The target was an SMI1/KNR4 family protein from Prevotellaceae, possibly a single domain of the full protein. Its binding site combined strand and loop residues with a small contribution from a helix.

Target sequence: MKSNIRKQLSITSPKQSRRLLEVGYTIDTADMVWIKHQYCVSSVLQEKENAENYPTDSYDILPAWSLLRLYQMLPPHLNLLVNEDADEWNLWELKIDKDKGITYVDSDGNYAYIEESYSLVPIDNLVNAFIWLAENDWMYAVDEEFDSLPEMMK

Starting minibinder, 65 residues: SMTLEELKEVIEMLQNDSDFYGEKLKEKIKNGEFDEEIYEKYMHADQKLAEYFFKYDLKKKKENQ

Backbone model:
Amino acid sequence: MKSNIRKQLSITSPKQSRRLLEVGYTIDTADMVWIKHQYCVSSVLQEKENAENYPTDSYDILPAWSLLRLYQMLPPHLNLLVNEDADEWNLWELKIDKDKGITYVDSDGNYAYIEESYSLVPIDNLVNAFIWLAENDWMYAVDEEFDSLPEMMK
Amino acid sequence: SMTLEELKEVIEMLQNDSDFYGEKLKEKIKNGEFDEEIYEKYMHADQKLAEYFFKYDLKKKKENQ
């Protein structure tokens, strides 16, 4: 059976979700879950609040992030401490570029982050950006952006 | 609507189907063949099994409330 490319455009695949977990993201920021019974190979996508209906001794529950959730979590700024003694900071701005994907740009216009393997599938570019954010110690900025969301959106 | 016991019976039937076609598919692959009809039957059984596991667990939770 052919993969459903349209679903891959809007939700992290199980592989992408495992990678996000591996670098430190948790179910706390996820909006969806992949649910797989231990005797099945197929996973079923569910809203995160439904995860509590599935006993963990029978189900593998894997967090998933929708395209919208990842966009909501994306920090608009990254603040780099340049000189601690002088309390000096440098600001990197989020710039989403149609032909470069997710980027963070310093005040001189240089890329602090740019996707090395640009994808036409937007969720791939977002996942790669979040992996970079976690691996480069920007997880706290993601957490702050998520915490700033209206409660109805969480 | 189905009872928990009726759901369990369907799950057991689907599990047997999934095991049967899964083993058939493995045998075909060992012989250098991919049998699309067996694959489709395997995936159908697995997908129905996932649906019925969910129905069973949801009903079990409601009856325990």

On the target, a loop from Tyr39 to Ser43 offered backbone hydrogen-bonding groups and the side chains of Cys40 and Val41. The site also included His37, Val44, Asn53, Tyr54 and Tyr59, and the binder met this surface with its second helix. All structures and outcomes here were computed, so every statement about binding is a prediction rather than a measurement.

## Variant 1: Asp57→Glu

The binder's Asp57 lay against target Tyr59 and hydrogen-bonded to it. With glutamate there, predicted affinity increased, and the edit was kept. Glu57 preserved both interactions and also rested against target Tyr54. Its extra methylene probably let it reach the second ring while retaining a carboxylate for the hydrogen bond.

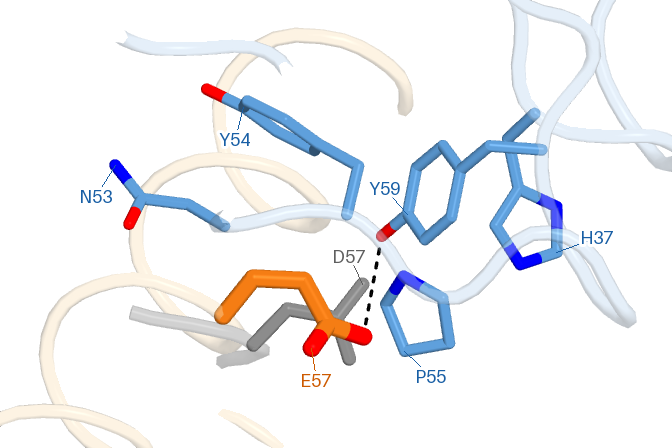
Asp57→Glu, with the old side chain in gray, the new one in orange, and target His37, Asn53, Tyr54, Pro55 and Tyr59 in blue. Only one of the repeated predictions is pictured each time, with dashes for its possible hydrogen bonds; the text goes by what most predictions agree on, which may be fewer bonds.

## Variant 2: Phe53→Leu

Leucine replaced binder Phe53, which sat against target His37 and Cys40. The variant was predicted to bind far more weakly than the best design so far and was dropped. It could not be placed reliably on the target. Leucine is hydrophobic too, so the loss suggested a need for the ring's size or flat shape.

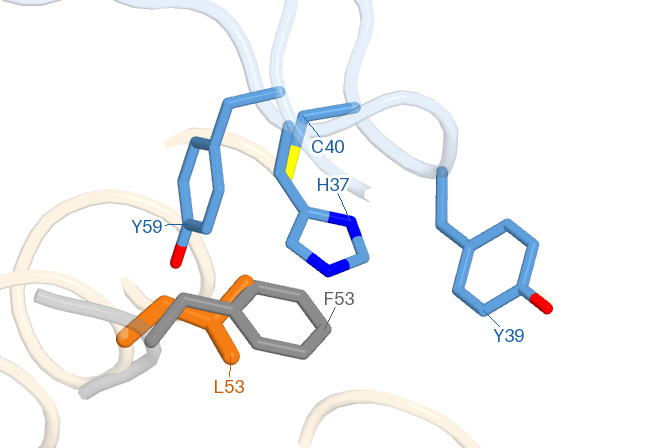
Phe53→Leu beside target His37, Tyr39, Cys40 and Tyr59.

## Variant 3: Ala50→Trp

Binder Ala50, which only grazed target Cys40, Ser42 and Val44, became tryptophan. Predicted affinity decreased, and alanine stayed. The modelled binding arrangement was uncertain, but a bulky indole may not have fitted so close to the target loop.

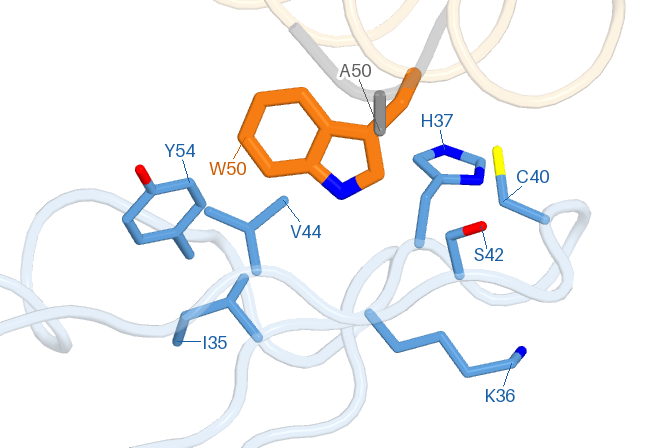
Ala50→Trp among target Ile35, His37, Cys40, Ser42, Val44 and Tyr54.

## Variant 4: Tyr42→Asn

This edit put asparagine in place of binder Tyr42, which made only glancing contact with target Val41. Predicted affinity fell sharply, and the edit was discarded. No dependable complex emerged, and the slight original contact did not explain so large a loss. Asparagine is a poor helix former and may have unsettled the binding helix.

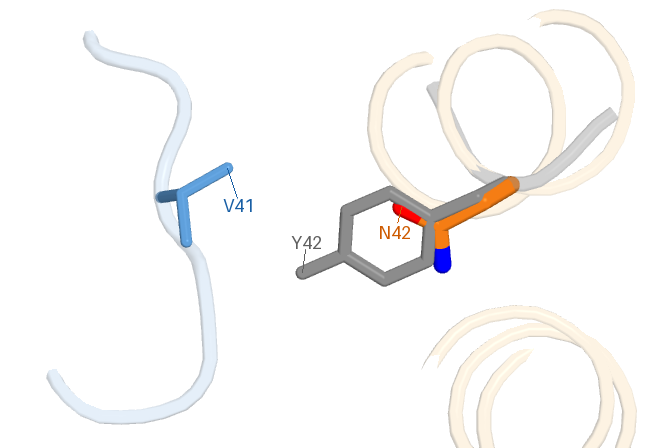
Tyr42→Asn near target Val41, with the variant overlaid on the earlier design's pose.

## Variant 5: Glu57→Lys

Binder Glu57, which touched target Tyr54 and Tyr59 and hydrogen-bonded to the latter, was changed to lysine. The result was predicted to bind much more weakly, so glutamate remained. The new contacts could not be established. Lysine reverses the charge and cannot accept a hydrogen bond with its side chain, which suggested that length was useful here only with suitable chemistry at the tip.

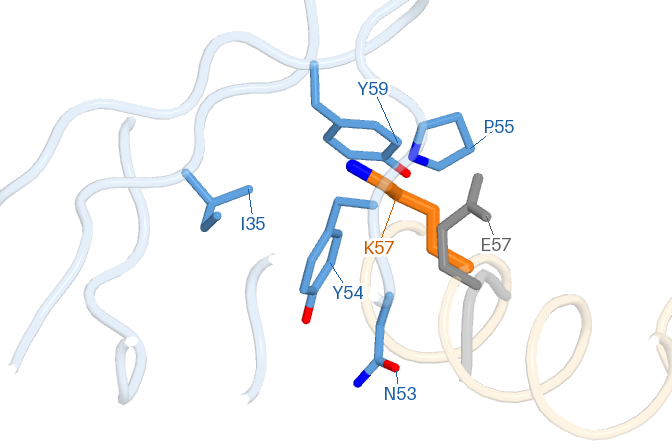
Glu57→Lys superimposed on the earlier pose, with target Ile35, Asn53, Tyr54, Pro55 and Tyr59.

## Variant 6: Phe53→Arg

Arginine was tried in place of binder Phe53, the ring next to target His37 and Cys40. A large decrease in predicted affinity followed, and the edit was set aside. The binder's placement became uncertain. Although arginine ends in a flat group, its charge and flexibility probably made it a poor substitute for a nonpolar ring.

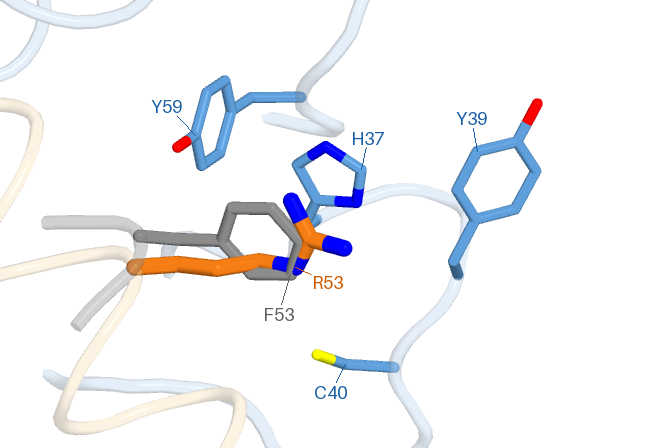
Phe53→Arg with target His37, Tyr39, Cys40 and Tyr59.

## Variant 7: Asp46→Glu

Binder Asp46 was lengthened to glutamate. The aspartate had nestled against target Cys40 and Val41, hydrogen-bonding to the backbone of Val41 and Ser42 and to the Ser42 side chain. The variant was predicted to bind far more weakly and was not kept. It gave no trustworthy bound structure. Since the charge was unchanged, the likely problem was geometry: a longer side chain could carry the carboxylate out of line with its partners.

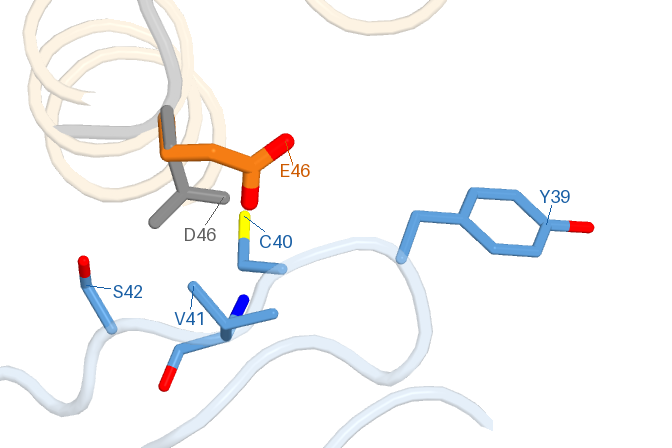
Asp46→Glu laid onto the earlier pose, beside target Tyr39, Cys40, Val41 and Ser42.

## Variant 8: Phe53→Met

Methionine took the place of binder Phe53, which contacted target His37 and Cys40. Predicted affinity dropped steeply, leaving the best design so far unchanged. The model did not settle on a convincing interface. A flexible hydrophobic chain apparently could not reproduce the broad, rigid face of phenylalanine.

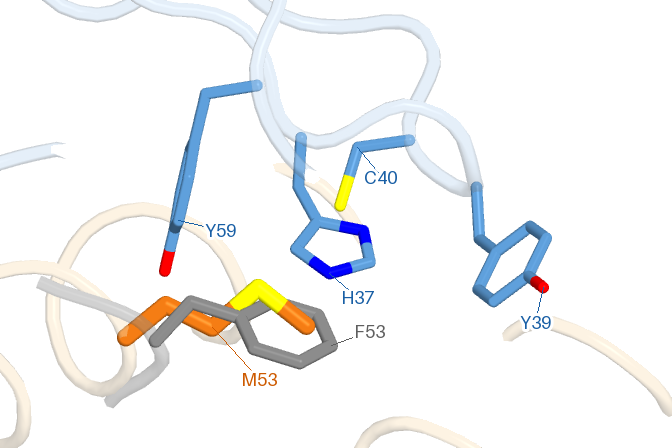
Phe53→Met next to target His37, Tyr39, Cys40 and Tyr59.

## Variant 9: Phe53→Ile

The same binder phenylalanine, resting on target His37 and Cys40, was changed to isoleucine. This variant was also predicted to bind much more weakly and was dropped. Its orientation on the target was unresolved. Leucine, arginine, methionine and isoleucine all lack an aromatic ring, the simplest explanation for their shared outcome.

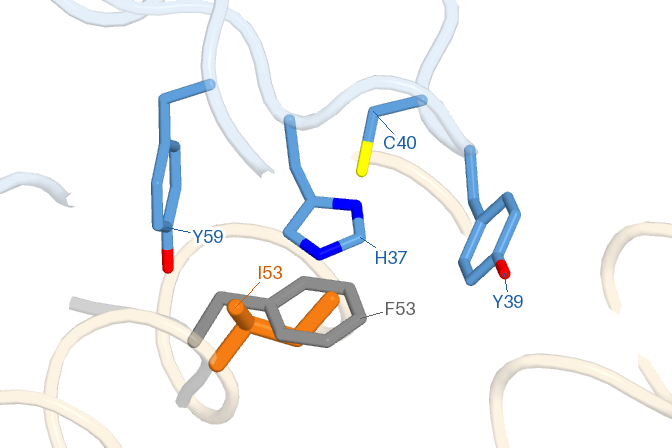
Phe53→Ile alongside target His37, Tyr39, Cys40 and Tyr59.

## Variant 10: Asp46→Ala

Binder Asp46, the hydrogen-bonding partner of target Val41 and Ser42, was trimmed to alanine. Predicted affinity decreased greatly, and aspartate was retained. No reliable contacts could be read from the model. A methyl group cannot make the carboxylate's hydrogen bonds, so the edit probably removed an anchor to the loop.

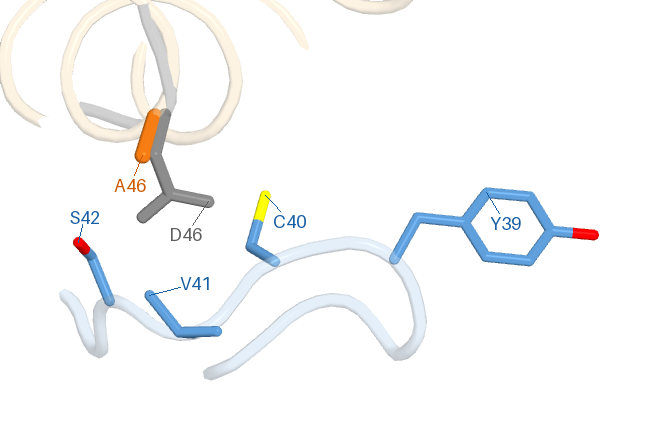
Asp46→Ala overlaid on the earlier pose, with target Tyr39, Cys40, Val41 and Ser42.

## Variant 11: Ala50→Ser

Serine replaced binder Ala50, which lightly brushed target Cys40, Ser42 and Val44. The variant was predicted to bind far more tightly and became the best design so far, carrying both Ser50 and Glu57. Serine brushed the same residues just as lightly, so the contacts did not explain the gain. A small polar group may have suited the loop's edge without the crowding suspected for tryptophan.

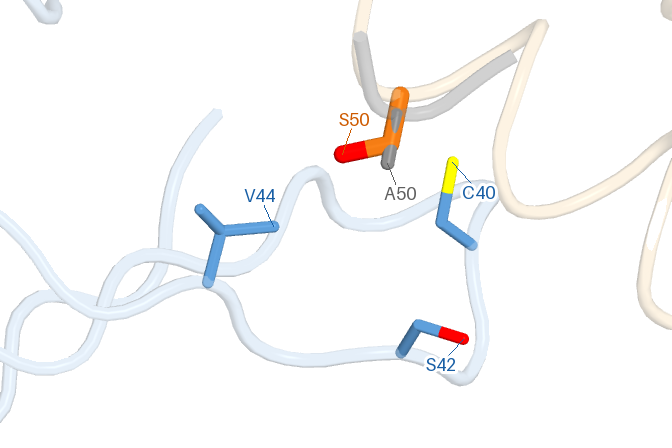
Ala50→Ser facing target Cys40, Ser42 and Val44.

## Variant 12: Leu58→Tyr

Binder Leu58, which leaned on target Asn53, became tyrosine. Predicted affinity was essentially unchanged, and leucine stayed. Tyr58 made no consistent target contact, and binder Lys61 lost a salt bridge with target Glu52. These interactions near the end of the helix may therefore have contributed little.

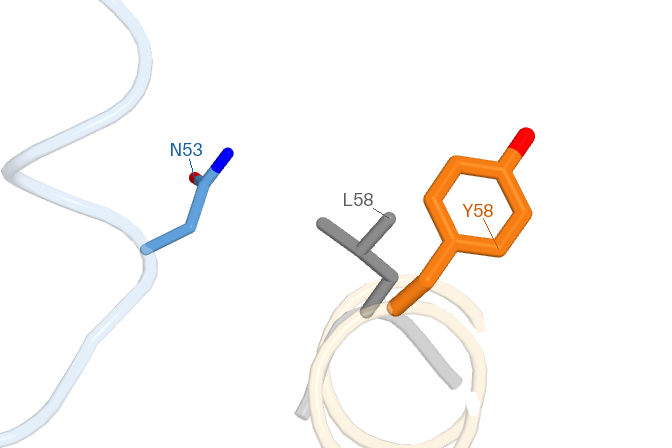
Leu58→Tyr shown with target Asn53.

## Variant 13: Met43→Ile

Isoleucine was substituted for binder Met43, which lay against target Val41. The substitution greatly reduced predicted affinity and was rejected. The resulting complex was too uncertain to interpret. Isoleucine is shorter and branches close to the backbone, so it may have lacked the reach and flexibility to meet the valine.

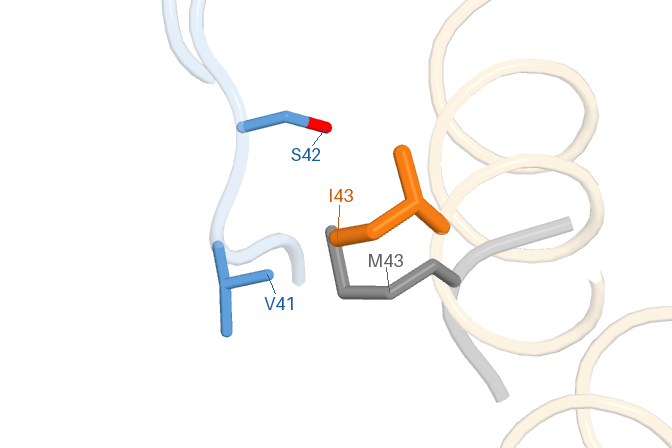
Met43→Ile near target Val41 and Ser42.

## Variant 14: Phe54→Val

Binder Phe54, in contact with target Ile35, Val44, Tyr54 and Tyr59, was reduced to valine. The variant was predicted to bind more tightly, and Val54 joined Ser50 and Glu57 in the best design so far.

Valine touched only target Val44 and Tyr54, but binder Ser50 now pressed against target Cys40 and Ser42 and hydrogen-bonded to the Ser42 backbone. Meanwhile, binder Phe53 lost a contact with target Tyr39, and binder Glu57 lost one with target Pro55. The smaller side chain may have let the helix settle so that its serine could engage the loop.

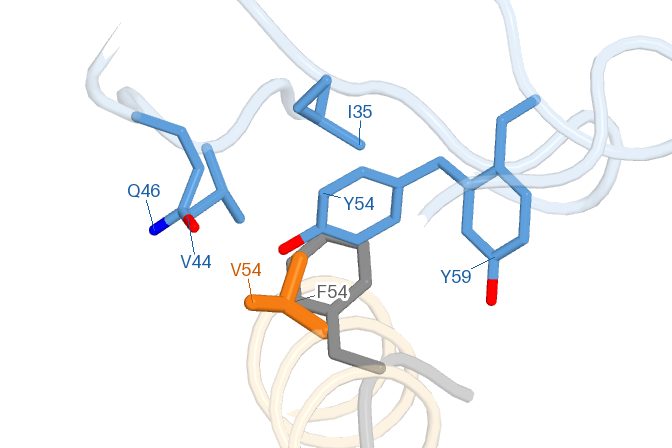
Phe54→Val among target Ile35, Val44, Gln46, Tyr54 and Tyr59.

## Variant 15: Asp46→Ala

Alanine was tried at binder position 46 in the updated design, where aspartate still touched target Cys40 and hydrogen-bonded to Val41 and Ser42. Predicted affinity again fell heavily, and the edit was discarded. No credible binding arrangement remained. The new hydrogen bond from binder Ser50 apparently could not stand in for those of the aspartate.

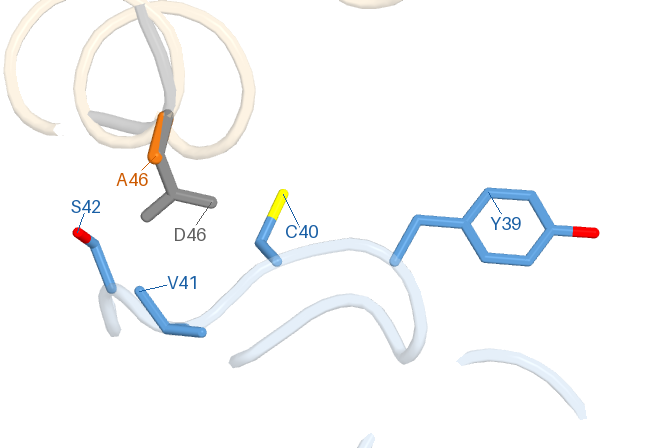
Asp46→Ala superimposed on the earlier pose, beside target Tyr39, Cys40, Val41 and Ser42.

## Variant 16: Tyr42→Glu

Binder Tyr42, still only skimming target Val41, became glutamate. This variant was predicted to bind much more weakly, so tyrosine stayed. Its placement was unreliable, and the contacts again offered no explanation. Glutamate is comfortable in helices, so poor helix formation could not account for both this result and that of asparagine. The tyrosine ring may instead have supported the binder's own fold or positioned its neighbors.

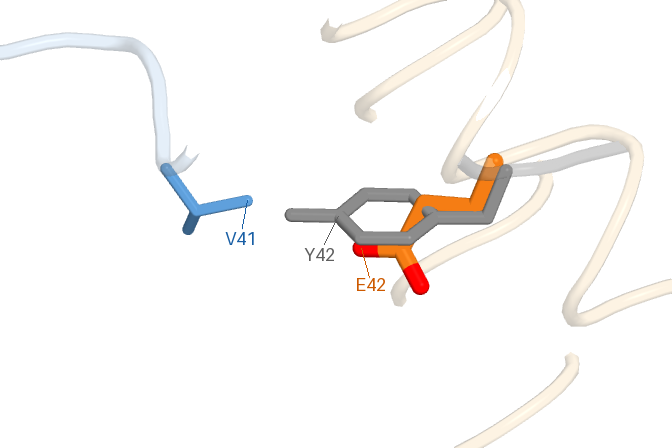
Tyr42→Glu laid onto the earlier pose, with target Val41.

## Variant 17: Leu49→Glu

Glutamate replaced binder Leu49, which rested against target Cys40. The decrease in predicted affinity was large, and the edit was not carried forward. The new interface could not be modelled with confidence. The edit probably exchanged a favorable nonpolar contact for a charge that was costly to shield from water.

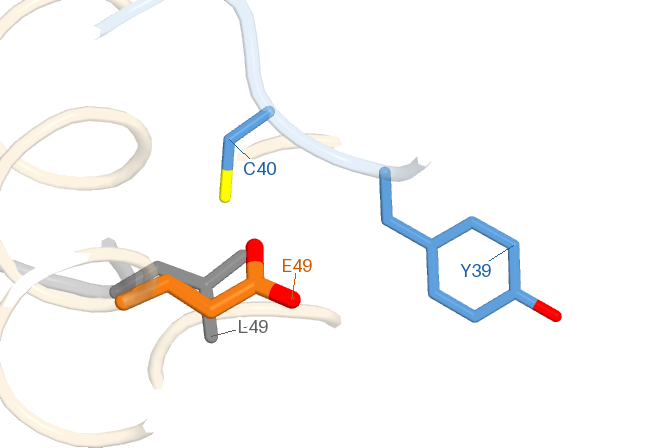
Leu49→Glu overlaid on the earlier pose, next to target Tyr39 and Cys40.

## The final design and what the target favors

The best design overall was variant 14, carrying Ala50→Ser/Phe54→Val/Asp57→Glu. It was predicted to bind far more tightly than the starting design, and its interface was modelled with confidence.

Final sequence: SMTLEELKEVIEMLQNDSDFYGEKLKEKIKNGEFDEEIYEKYMHADQKLSEYFVKYELKKKKENQ

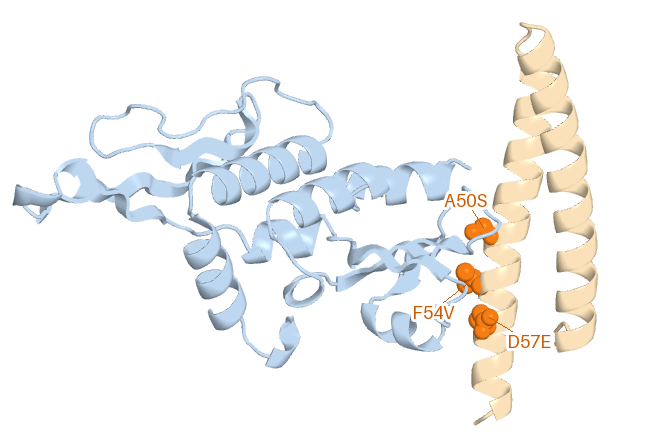
The whole final complex, with the target in pale blue, the binder in pale orange, and the side chains of Ala50→Ser/Phe54→Val/Asp57→Glu as orange spheres.

The predictions favored a helix that meets the target loop with short hydrogen-bonding side chains: binder Asp46 for target Val41 and Ser42, and binder Ser50 for the Ser42 backbone. Around these they favored nonpolar packing, with binder Met43 on target Val41, Leu49 on target Cys40, and the aromatic Phe53 on target His37, Cys40 and Tyr59. Farther along the binder, a compact Val54 suited target Val44 and Tyr54, while the acidic Glu57 reached target Tyr54 and Tyr59. Binder Tyr42 was worth keeping despite its slight contact, whereas position 58 accepted either leucine or tyrosine.

On the binder, the predictions argued against lengthening or removing the carboxylate at 46, giving up the rings at 42 and 53, or placing isoleucine at 43, an acid at 49, great bulk at 50 or a positive charge at 57. Even conservative edits depended on their setting: changing aspartate to glutamate raised predicted affinity at 57 and sharply lowered it at 46.